# Tuning a minibinder against an ASCH domain-containing protein

The starting design is a 63-residue, two-helix minibinder, modelled with its first helix lying across an ASCH domain-containing protein from Bacillota. Structures and binding effects here are computed rather than measured, and each verdict reflects how a structure prediction model rates the interface.

Target sequence: MKALSLHPYYATLIAAGEKHIEYRSWSTPYRGLLLICASQYNDGPQFPRGYALCIVNLVHITGGNRKYAWHFDPEVVPIAPFPVKGKIHLFDVPDEKITVLYETGTDHFVDFDTAYSLWIDEGICRDVE

Starting binder: MKLSEMSDEQLEVLIALLEAAVEALEKRYPNASDSGPKAKIEFFKARVKFLKKYLERRRRRRQ

In silico complex, binder last:
């Protein structure tokens, strides 16, 4: 899966569904699933650092001249957090490291196969091309 | 994934993420009378409480 590293505060806001636009000085033709990772930047002890936190769908990039707005689908797919070493720009993370957590009005998460199926079928995230 | 398949470390990071989300939301909406932000804050708080109880009970069972 393609991954993007952000400062922990902003990665947390994305994971909480509070941030749907990320600004970058660069663009990509890639659209689809994006693993959101918190970098090692210290935004405070409360913010997880060096972990993959969630999946979003990158639907659109607007702007130009080194000021690009990356638009995410408002729906956020929860994952089991795992350690990741971030890289500059987009980088690849093996799909086998990613376990999707999905909740359907219960007080516990469903299993991976069920969550992944519901996530695709419910339109939580657009398909990866 | 079932919660039973998550490591103690993964559960701790998930709890930390949700607590950080609550803190960020409360700072952005300090007087959350709006139904949307208030409901989200309450949902994340309930999730934190549930996961902390689950992890506590699991640790006792595994001792």
């Amino acid at each position: 899966m393609k991954a993007l590293s952000l400062h922990p505060y902003y990665a947390t806001l994305i994971a909480a569904g509070e941030k749907h636009i990320e600004y970058r000085s660069w663009s990509t033709p890639y659209r689809g699933l994006l693993l959101i990772c918190a970098s090692q930047y210290n935004d405070g002890p409360q913010f997880p650092r060096g972990y993959a936190l969630c999946i979003v769908n990158l639907v659109h990039i607007t702007g130009g001249n080194r000021k690009y707005a990356w638009h995410f689908d408002p729906e956020v797919v929860p994952i089991a957090p795992f350690p990741v070493k971030g890289k500059i720009h987009l980088f690849d993370v093996p799909d086998e490291k990613i376990t999707v957590l999905y909740e359907t009005g219960t007080d516990h998460f469903v299993d991976f196969d069920t969550a992944y199926s519901l996530w695709i079928d419910e339109g939580i995230c657009r398909d990866v091309e | 994934m079932k919660l039973s398949e998550m490591s103690d470390e993964q559960l701790e990071v998930l709890i930390a993420l949700l607590e950080a989300a609550v803190e960020a939301l409360e700072k952005r909406y300090p007087n959350a009378s709006d139904s949307g932000p208030k409901a989200k804050i309450e949902f994340f708080k309930a999730r934190v409480k549930f996961l902390k109880k689950y992890l506590e009970r699991r640790r006792r069972r595994r001792q």

Along binder helix 1, V13, L14, L17 and A20 cover a mostly nonpolar target surface that includes T12, A15, F47, P48, L53 and P81. At one end, binder E9 and Q10 hydrogen-bond to target Y51 and the target P81 backbone, respectively. At the other, binder R28, Y29 and K40 gather around target E18. Helix 2 rests binder F44 on target A16 and binder R47 on target F109.

Each step makes swaps in the working design, meaning the best binder so far. Target residues are always labelled as such, and all others belong to the binder.

## 1. F44Y

F44, on helix 2, leans against target A16. With tyrosine there, the design comes out behind in the prediction, and the swap is dropped. Y44 hydrogen-bonds to the target A16 backbone and reaches target F112, but the binder shifts and K40 loses its bond to the target G17 backbone. Accommodating the hydroxyl may cost more than it returns.

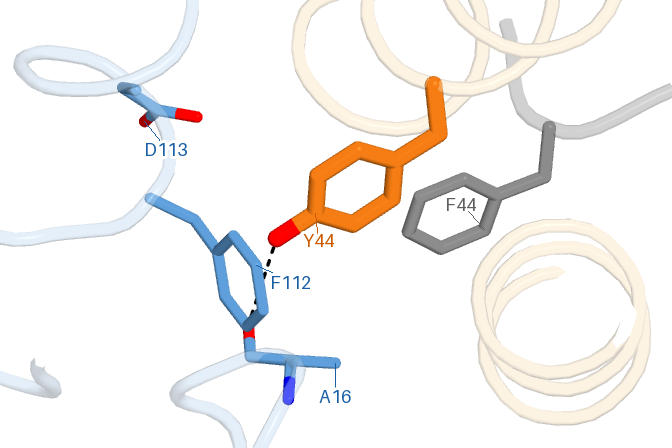
F44Y beside target A16, F112 and D113, with the old side chain gray, the new one orange and target residues blue. Throughout, dashed lines are the polar contacts of just the one model drawn; only those that persist from model to model count as bonds in the text.

## 2. A16Q + A21M + R47Q

On helix 1, binder A16 grazes target Q46 and P48, while A21 grazes target T12 and A16. R47 lies against target F109. Computed binding goes up, and this becomes the working design.

In a shifted pose, Q16 hydrogen-bonds to the backbone of target P45 and Q46, M21 covers target A15 and A16, and Q47 only brushes target H108. Longer side chains plausibly fill space the alanines leave open, though no single swap can be credited.

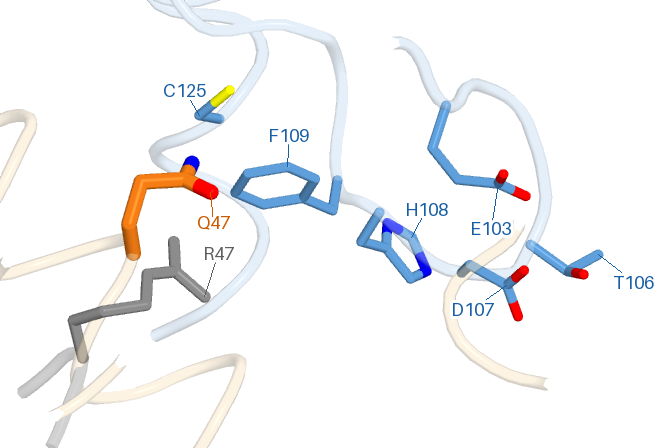
R47Q near target D107, H108 and F109.

## 3. L17N + F43N + F50Y

L17 sits against target T12, P48 and L53. On helix 2, F43 meets target F112 and Y116, and F50 meets target F109. Predicted affinity falls sharply, so none of these swaps is kept. The binder cannot be placed reliably, leaving no new contacts to interpret. Replacing two hydrophobic contacts with small polar amides is a likely cause.

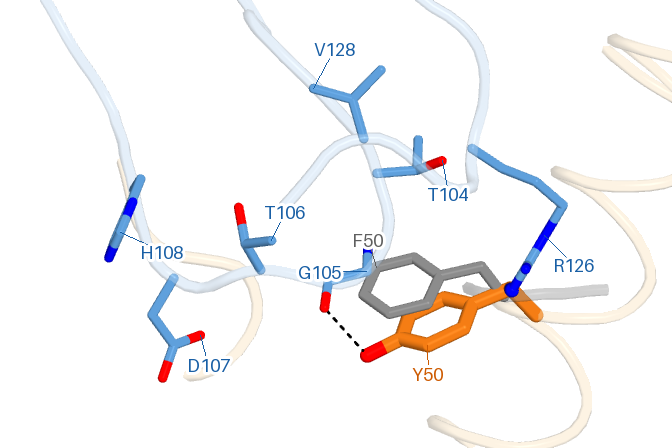
F50Y near target T106, D107, H108, R126 and V128.

## 4. E5K

E5, in the N-terminal loop, has no lasting contact with the target. The lysine version ranks higher and is carried forward. K5 finds no partner either, but the pose adjusts so that M1 regains target L101 and L17 regains target A15. The charge reversal may act indirectly, since its own contacts don't explain the gain.

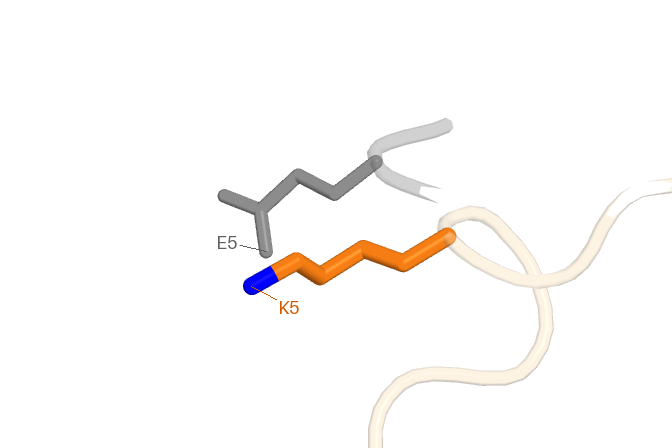
E5K, with no target residue close enough to draw.

## 5. F44Y

F44 still rests on target A16 in the updated working design. This time tyrosine leaves computed binding about level, and phenylalanine stays. Y44 only skims target A16, and M1 loses target L101. The contrast with step 1 suggests that a swap's cost depends on the surrounding sequence and pose.

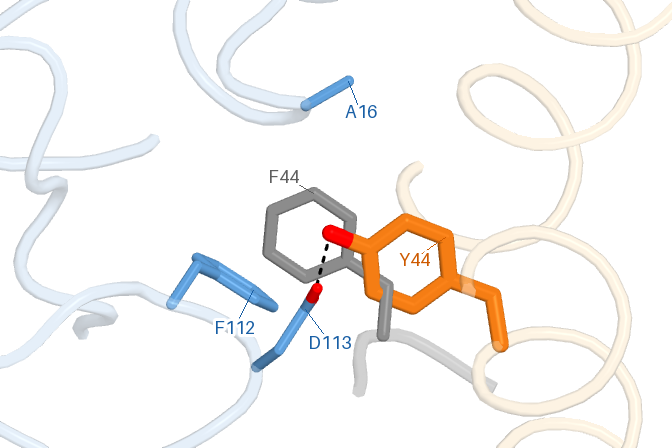
F44Y with target A16, F112 and D113.

## 6. R28Y

R28, at the end of helix 1, forms a salt bridge with target E18. Tyrosine is predicted to destabilize the complex severely and is discarded. Y28 hardly reaches the glutamate, the binder moves, and F43 comes off target F112. A neutral ring cannot replace the charge pairing, which probably anchors this end of the helix.

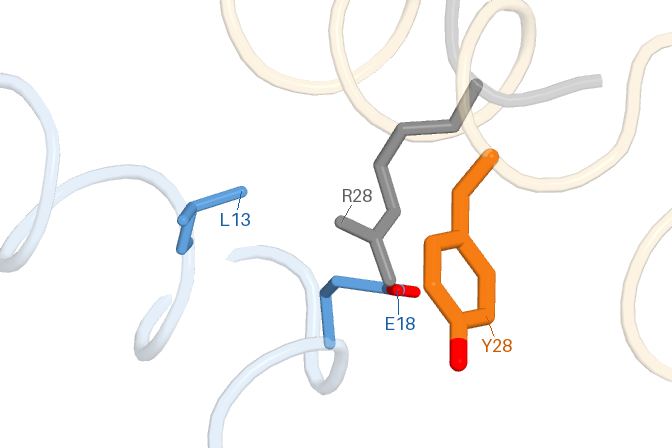
R28Y next to target L13 and E18.

## 7. Q10S + L17I + R61N

Q10 hydrogen-bonds to the target P81 backbone, L17 nestles among target T12, A15, P48 and L53, and R61, late in helix 2, brushes target D127. The combination ranks far lower and is set aside.

S10 loses the hydrogen bond, I17 trades target T12 and A15 for target P81, and N61 has no steady partner. Q16 also lets go of target Q46 as the pose shifts. Several losses along helix 1 may be adding up.

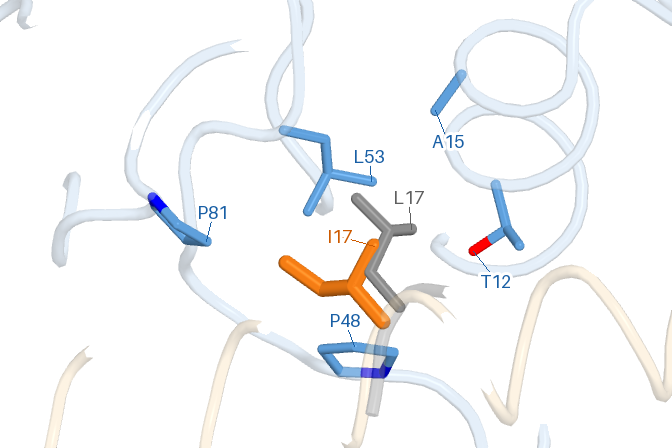
L17I among target T12, A15, P48, L53 and P81.

## 8. A24L

A24, on helix 1, makes only glancing contact with target Y9 and L13. Predicted affinity rises with leucine, which joins the working design. L24 fits against target Y9, T12, L13 and F47. Elsewhere, F50 gains target C125 and F44 leaves target A16. The likely benefit is filling a hydrophobic hollow too deep for alanine's methyl group.

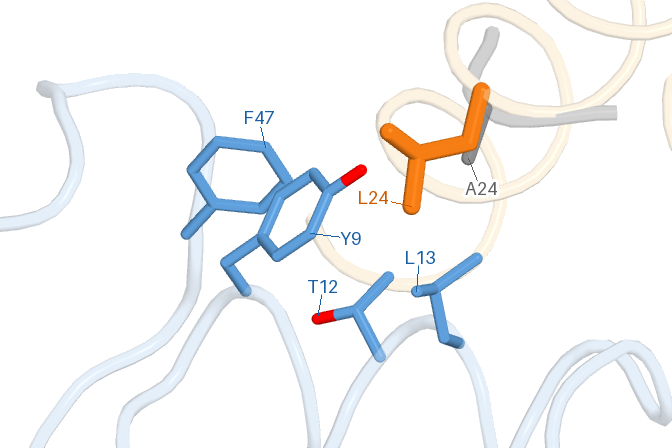
A24L with target Y9, T12, L13 and F47.

## 9. L14Y + Q16M + M21I

Along helix 1, L14 touches target P81 and L101, Q16 bonds to the backbone of target P45, Q46 and F47, and M21 covers target A15 and A16. The ranking barely moves, so the working design stands.

Y14 and I21 keep the same partners, while M16 replaces hydrogen bonds with packing against target Q46, F47 and P48. These sites seem tolerant, although opposing effects could be cancelling.

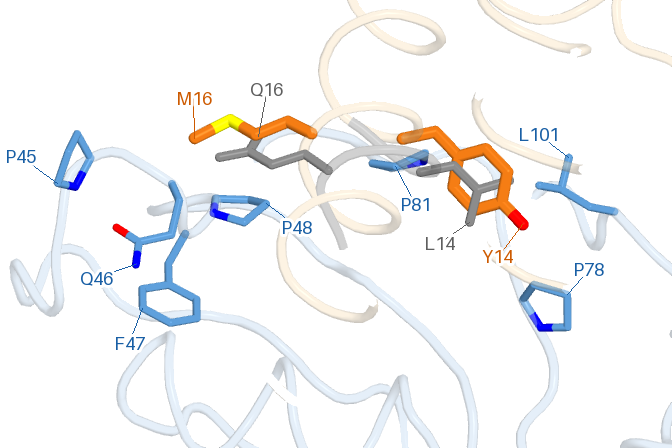
Q16M and L14Y with target P45, Q46, F47, P48, P81 and L101.

## 10. L25V

L25, late in helix 1, lies alongside target E18. Valine comes out about even in the prediction and is not adopted. V25 keeps that contact, and F44 returns to target A16. A shorter aliphatic side chain appears sufficient here.

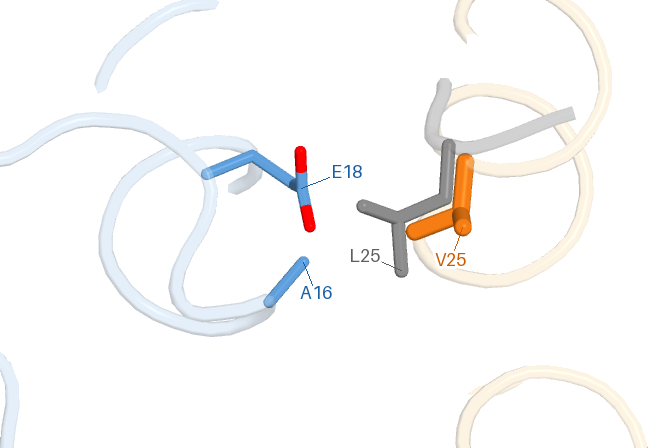
L25V beside target A16 and E18.

## 11. L17I

L17, in contact with target T12, A15, P48 and L53, now changes alone. Computed binding goes down, so leucine remains. I17 holds target P48 and L53 and adds target P81, but loses target T12 and A15, while V13 slips off target P48. Isoleucine is the same size but branches nearer the backbone, so shape probably matters as well as hydrophobicity.

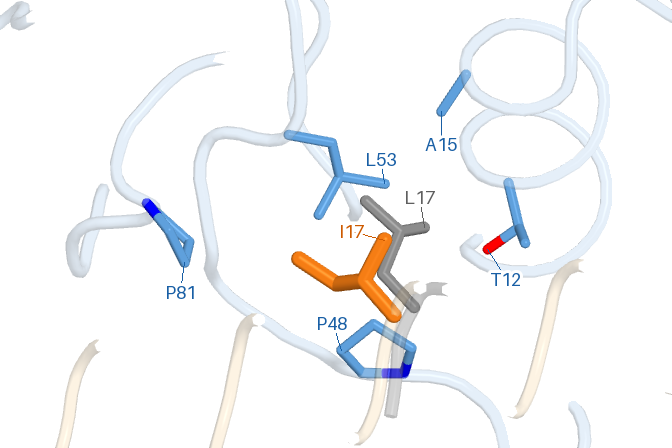
L17I surrounded by target T12, A15, P48, L53 and P81.

## 12. E9L + L17F + L25V

E9 hydrogen-bonds to target Y51, L17 occupies its site around target P48 and L53, and L25 flanks target E18. This variant comes out behind in the prediction and is dropped.

L9 cannot make the hydrogen bond, while F17 and V25 keep the old partners in a shifted pose. Since L25V is neutral alone, suspicion falls on the lost bond, the bulkier ring, or both.

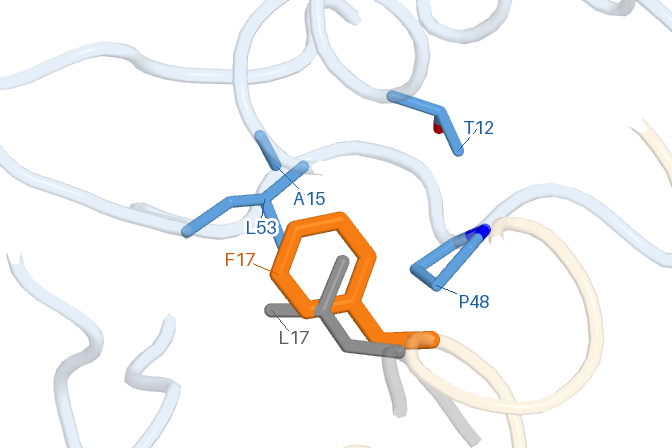
L17F against target T12, A15, P48 and L53.

## 13. Q47W

Q47, on helix 2, now just reaches target W119. Predicted affinity is essentially unchanged with tryptophan, and glutamine stays. W47 does settle against target W119, but the pose moves too, perhaps offsetting the added aromatic contact.

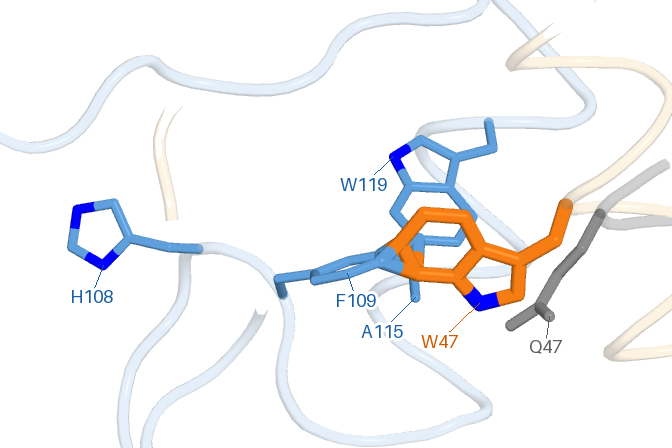
Q47W near target H108, F109, A115 and W119.

## 14. K2R + A46G + L51F

K2, in the opening loop, forms a salt bridge with target E103. On helix 2, A46 has no regular target partner and L51 touches target W119. The variant ranks about the same and is not kept. None of the new residues holds a steady target contact, which suggests that both lost interactions contribute little.

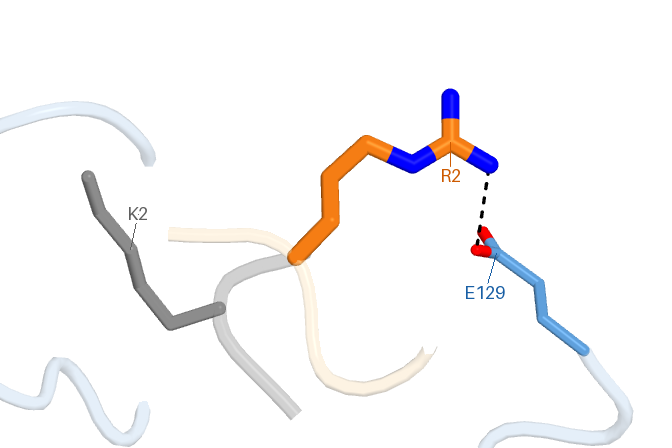
K2R near target E129, with the old binder laid onto the new pose.

## 15. Q47M

Q47, in light contact with target W119, becomes methionine. Computed binding holds steady, leaving the working design as it is. M47 lies against target F109 instead. With glutamine, tryptophan and methionine ranking alike, extra nonpolar packing here seems to add little.

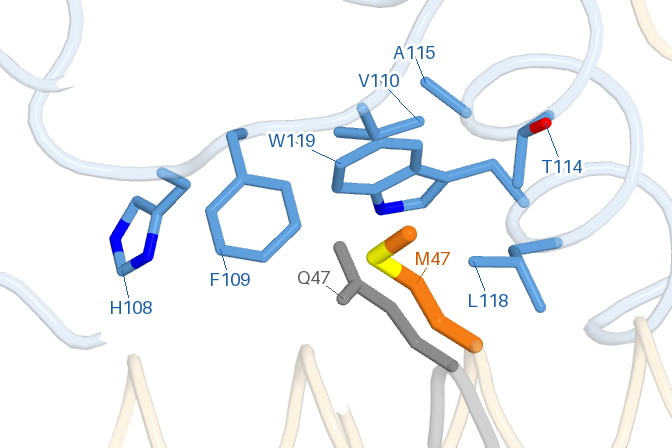
Q47M with target H108, F109, A115, L118 and W119.

## 16. L17R

Arginine replaces the leucine lying against target T12, A15, P48 and L53. The swap is predicted to destabilize the complex greatly and is rejected. In the altered pose, R17 hydrogen-bonds to the backbone of target L53 and I79 but retains packing only with target L53. Those bonds probably cannot repay the lost packing and the cost of putting a charge in nonpolar surroundings.

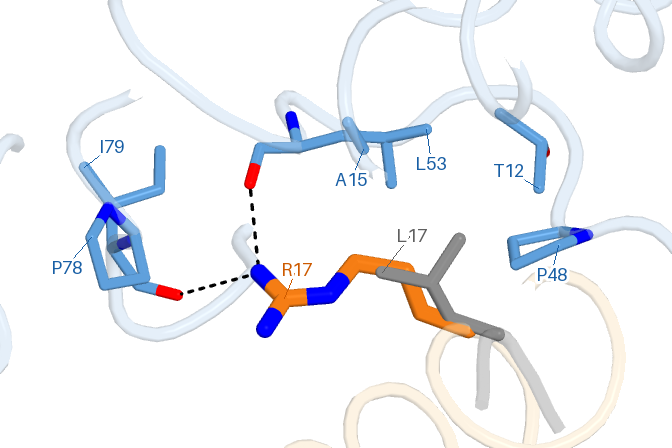
L17R among target T12, A15, P48, L53 and I79.

## 17. L3R

L3, in the N-terminal loop, rests on target W119. The prediction is roughly a tie, and leucine is retained. R3 merely grazes target D113. As the binder resettles, F43 gains target D107 and Q47 engages target H108 and F109, while F50 leaves target C125. This side of the interface may have several comparable arrangements.

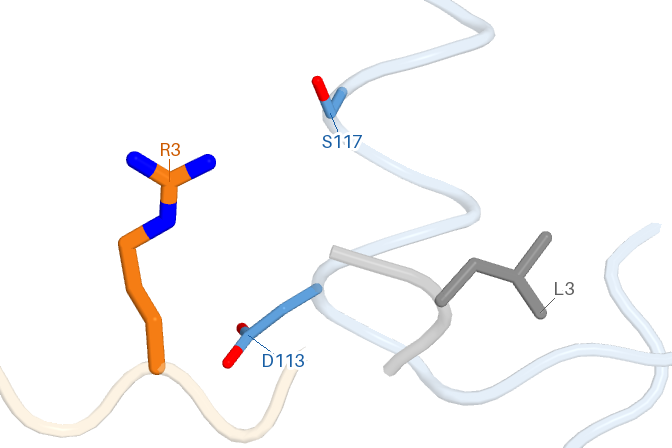
L3R near target D113 and S117, with the old binder superimposed on the new pose.

## 18. A20N + E23K + F44Y

On helix 1, A20 touches target F47 and E23 hydrogen-bonds to target Q46. F44 now has no consistent target contact. Computed binding drops steeply, and the swaps are discarded.

N20 contacts target T12, Q46 and F47, K23 loses the hydrogen bond, and Y44 skims target A15 and A16. L17 also loses target P48. Polar crowding at position 20 or the charge reversal at 23 could be responsible, but the effects can't be separated.

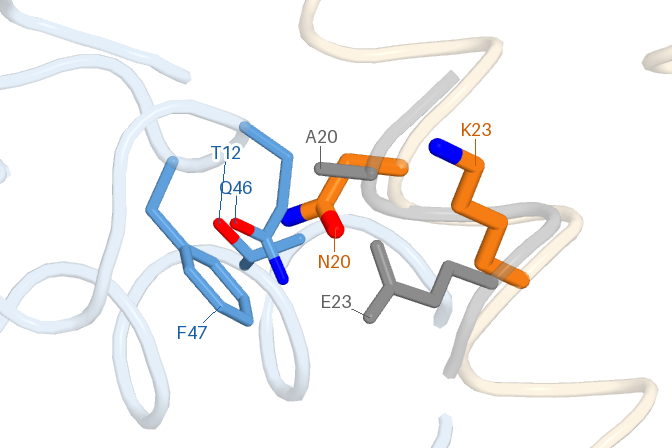
A20N and E23K beside target T12, Q46 and F47.

## What this target wants from a binder

The best design is the one from step 8, carrying E5K + A16Q + A21M + A24L + R47Q. It ranks far above the start, and its interface is predicted with confidence.

Final binder: MKLSKMSDEQLEVLIQLLEAMVELLEKRYPNASDSGPKAKIEFFKAQVKFLKKYLERRRRRRQ

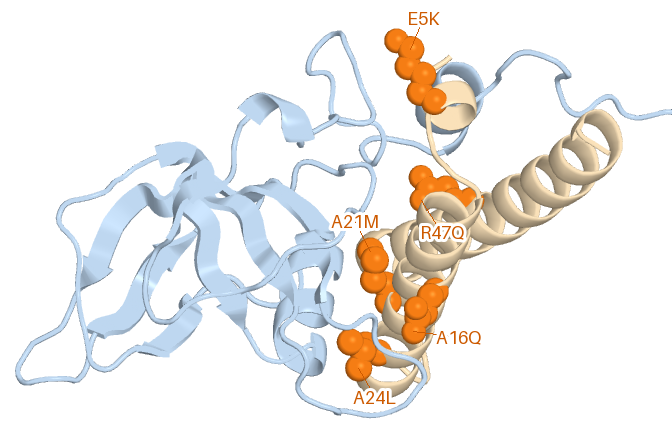
The whole final complex, with the target pale blue, the binder pale orange and side chains that differ from the start as orange spheres.

The predictions favor a closely fitted hydrophobic face on helix 1 with a charged anchor at its end. Single swaps give the clearest support to leucine at 17, leucine at 24 against target Y9, T12, L13 and F47, and arginine at 28 paired with target E18. Lysine is also preferred over glutamate at 5, for unclear reasons.

Grouped swaps suggest, less firmly, longer side chains than alanine at 16 and 21, a small one at 20, and hydrogen-bonding groups at 9, 10 and 23. Positions 3, 25 and 47 tolerate the alternatives tried singly.

The predictions argue against charge or early branching at 17, giving up the salt bridge at 28, and making hydrophobic positions 17 and 43 polar together. Tyrosine at 44 never brings a predicted gain. New hydrogen bonds do not appear to be worth disturbing the existing fit.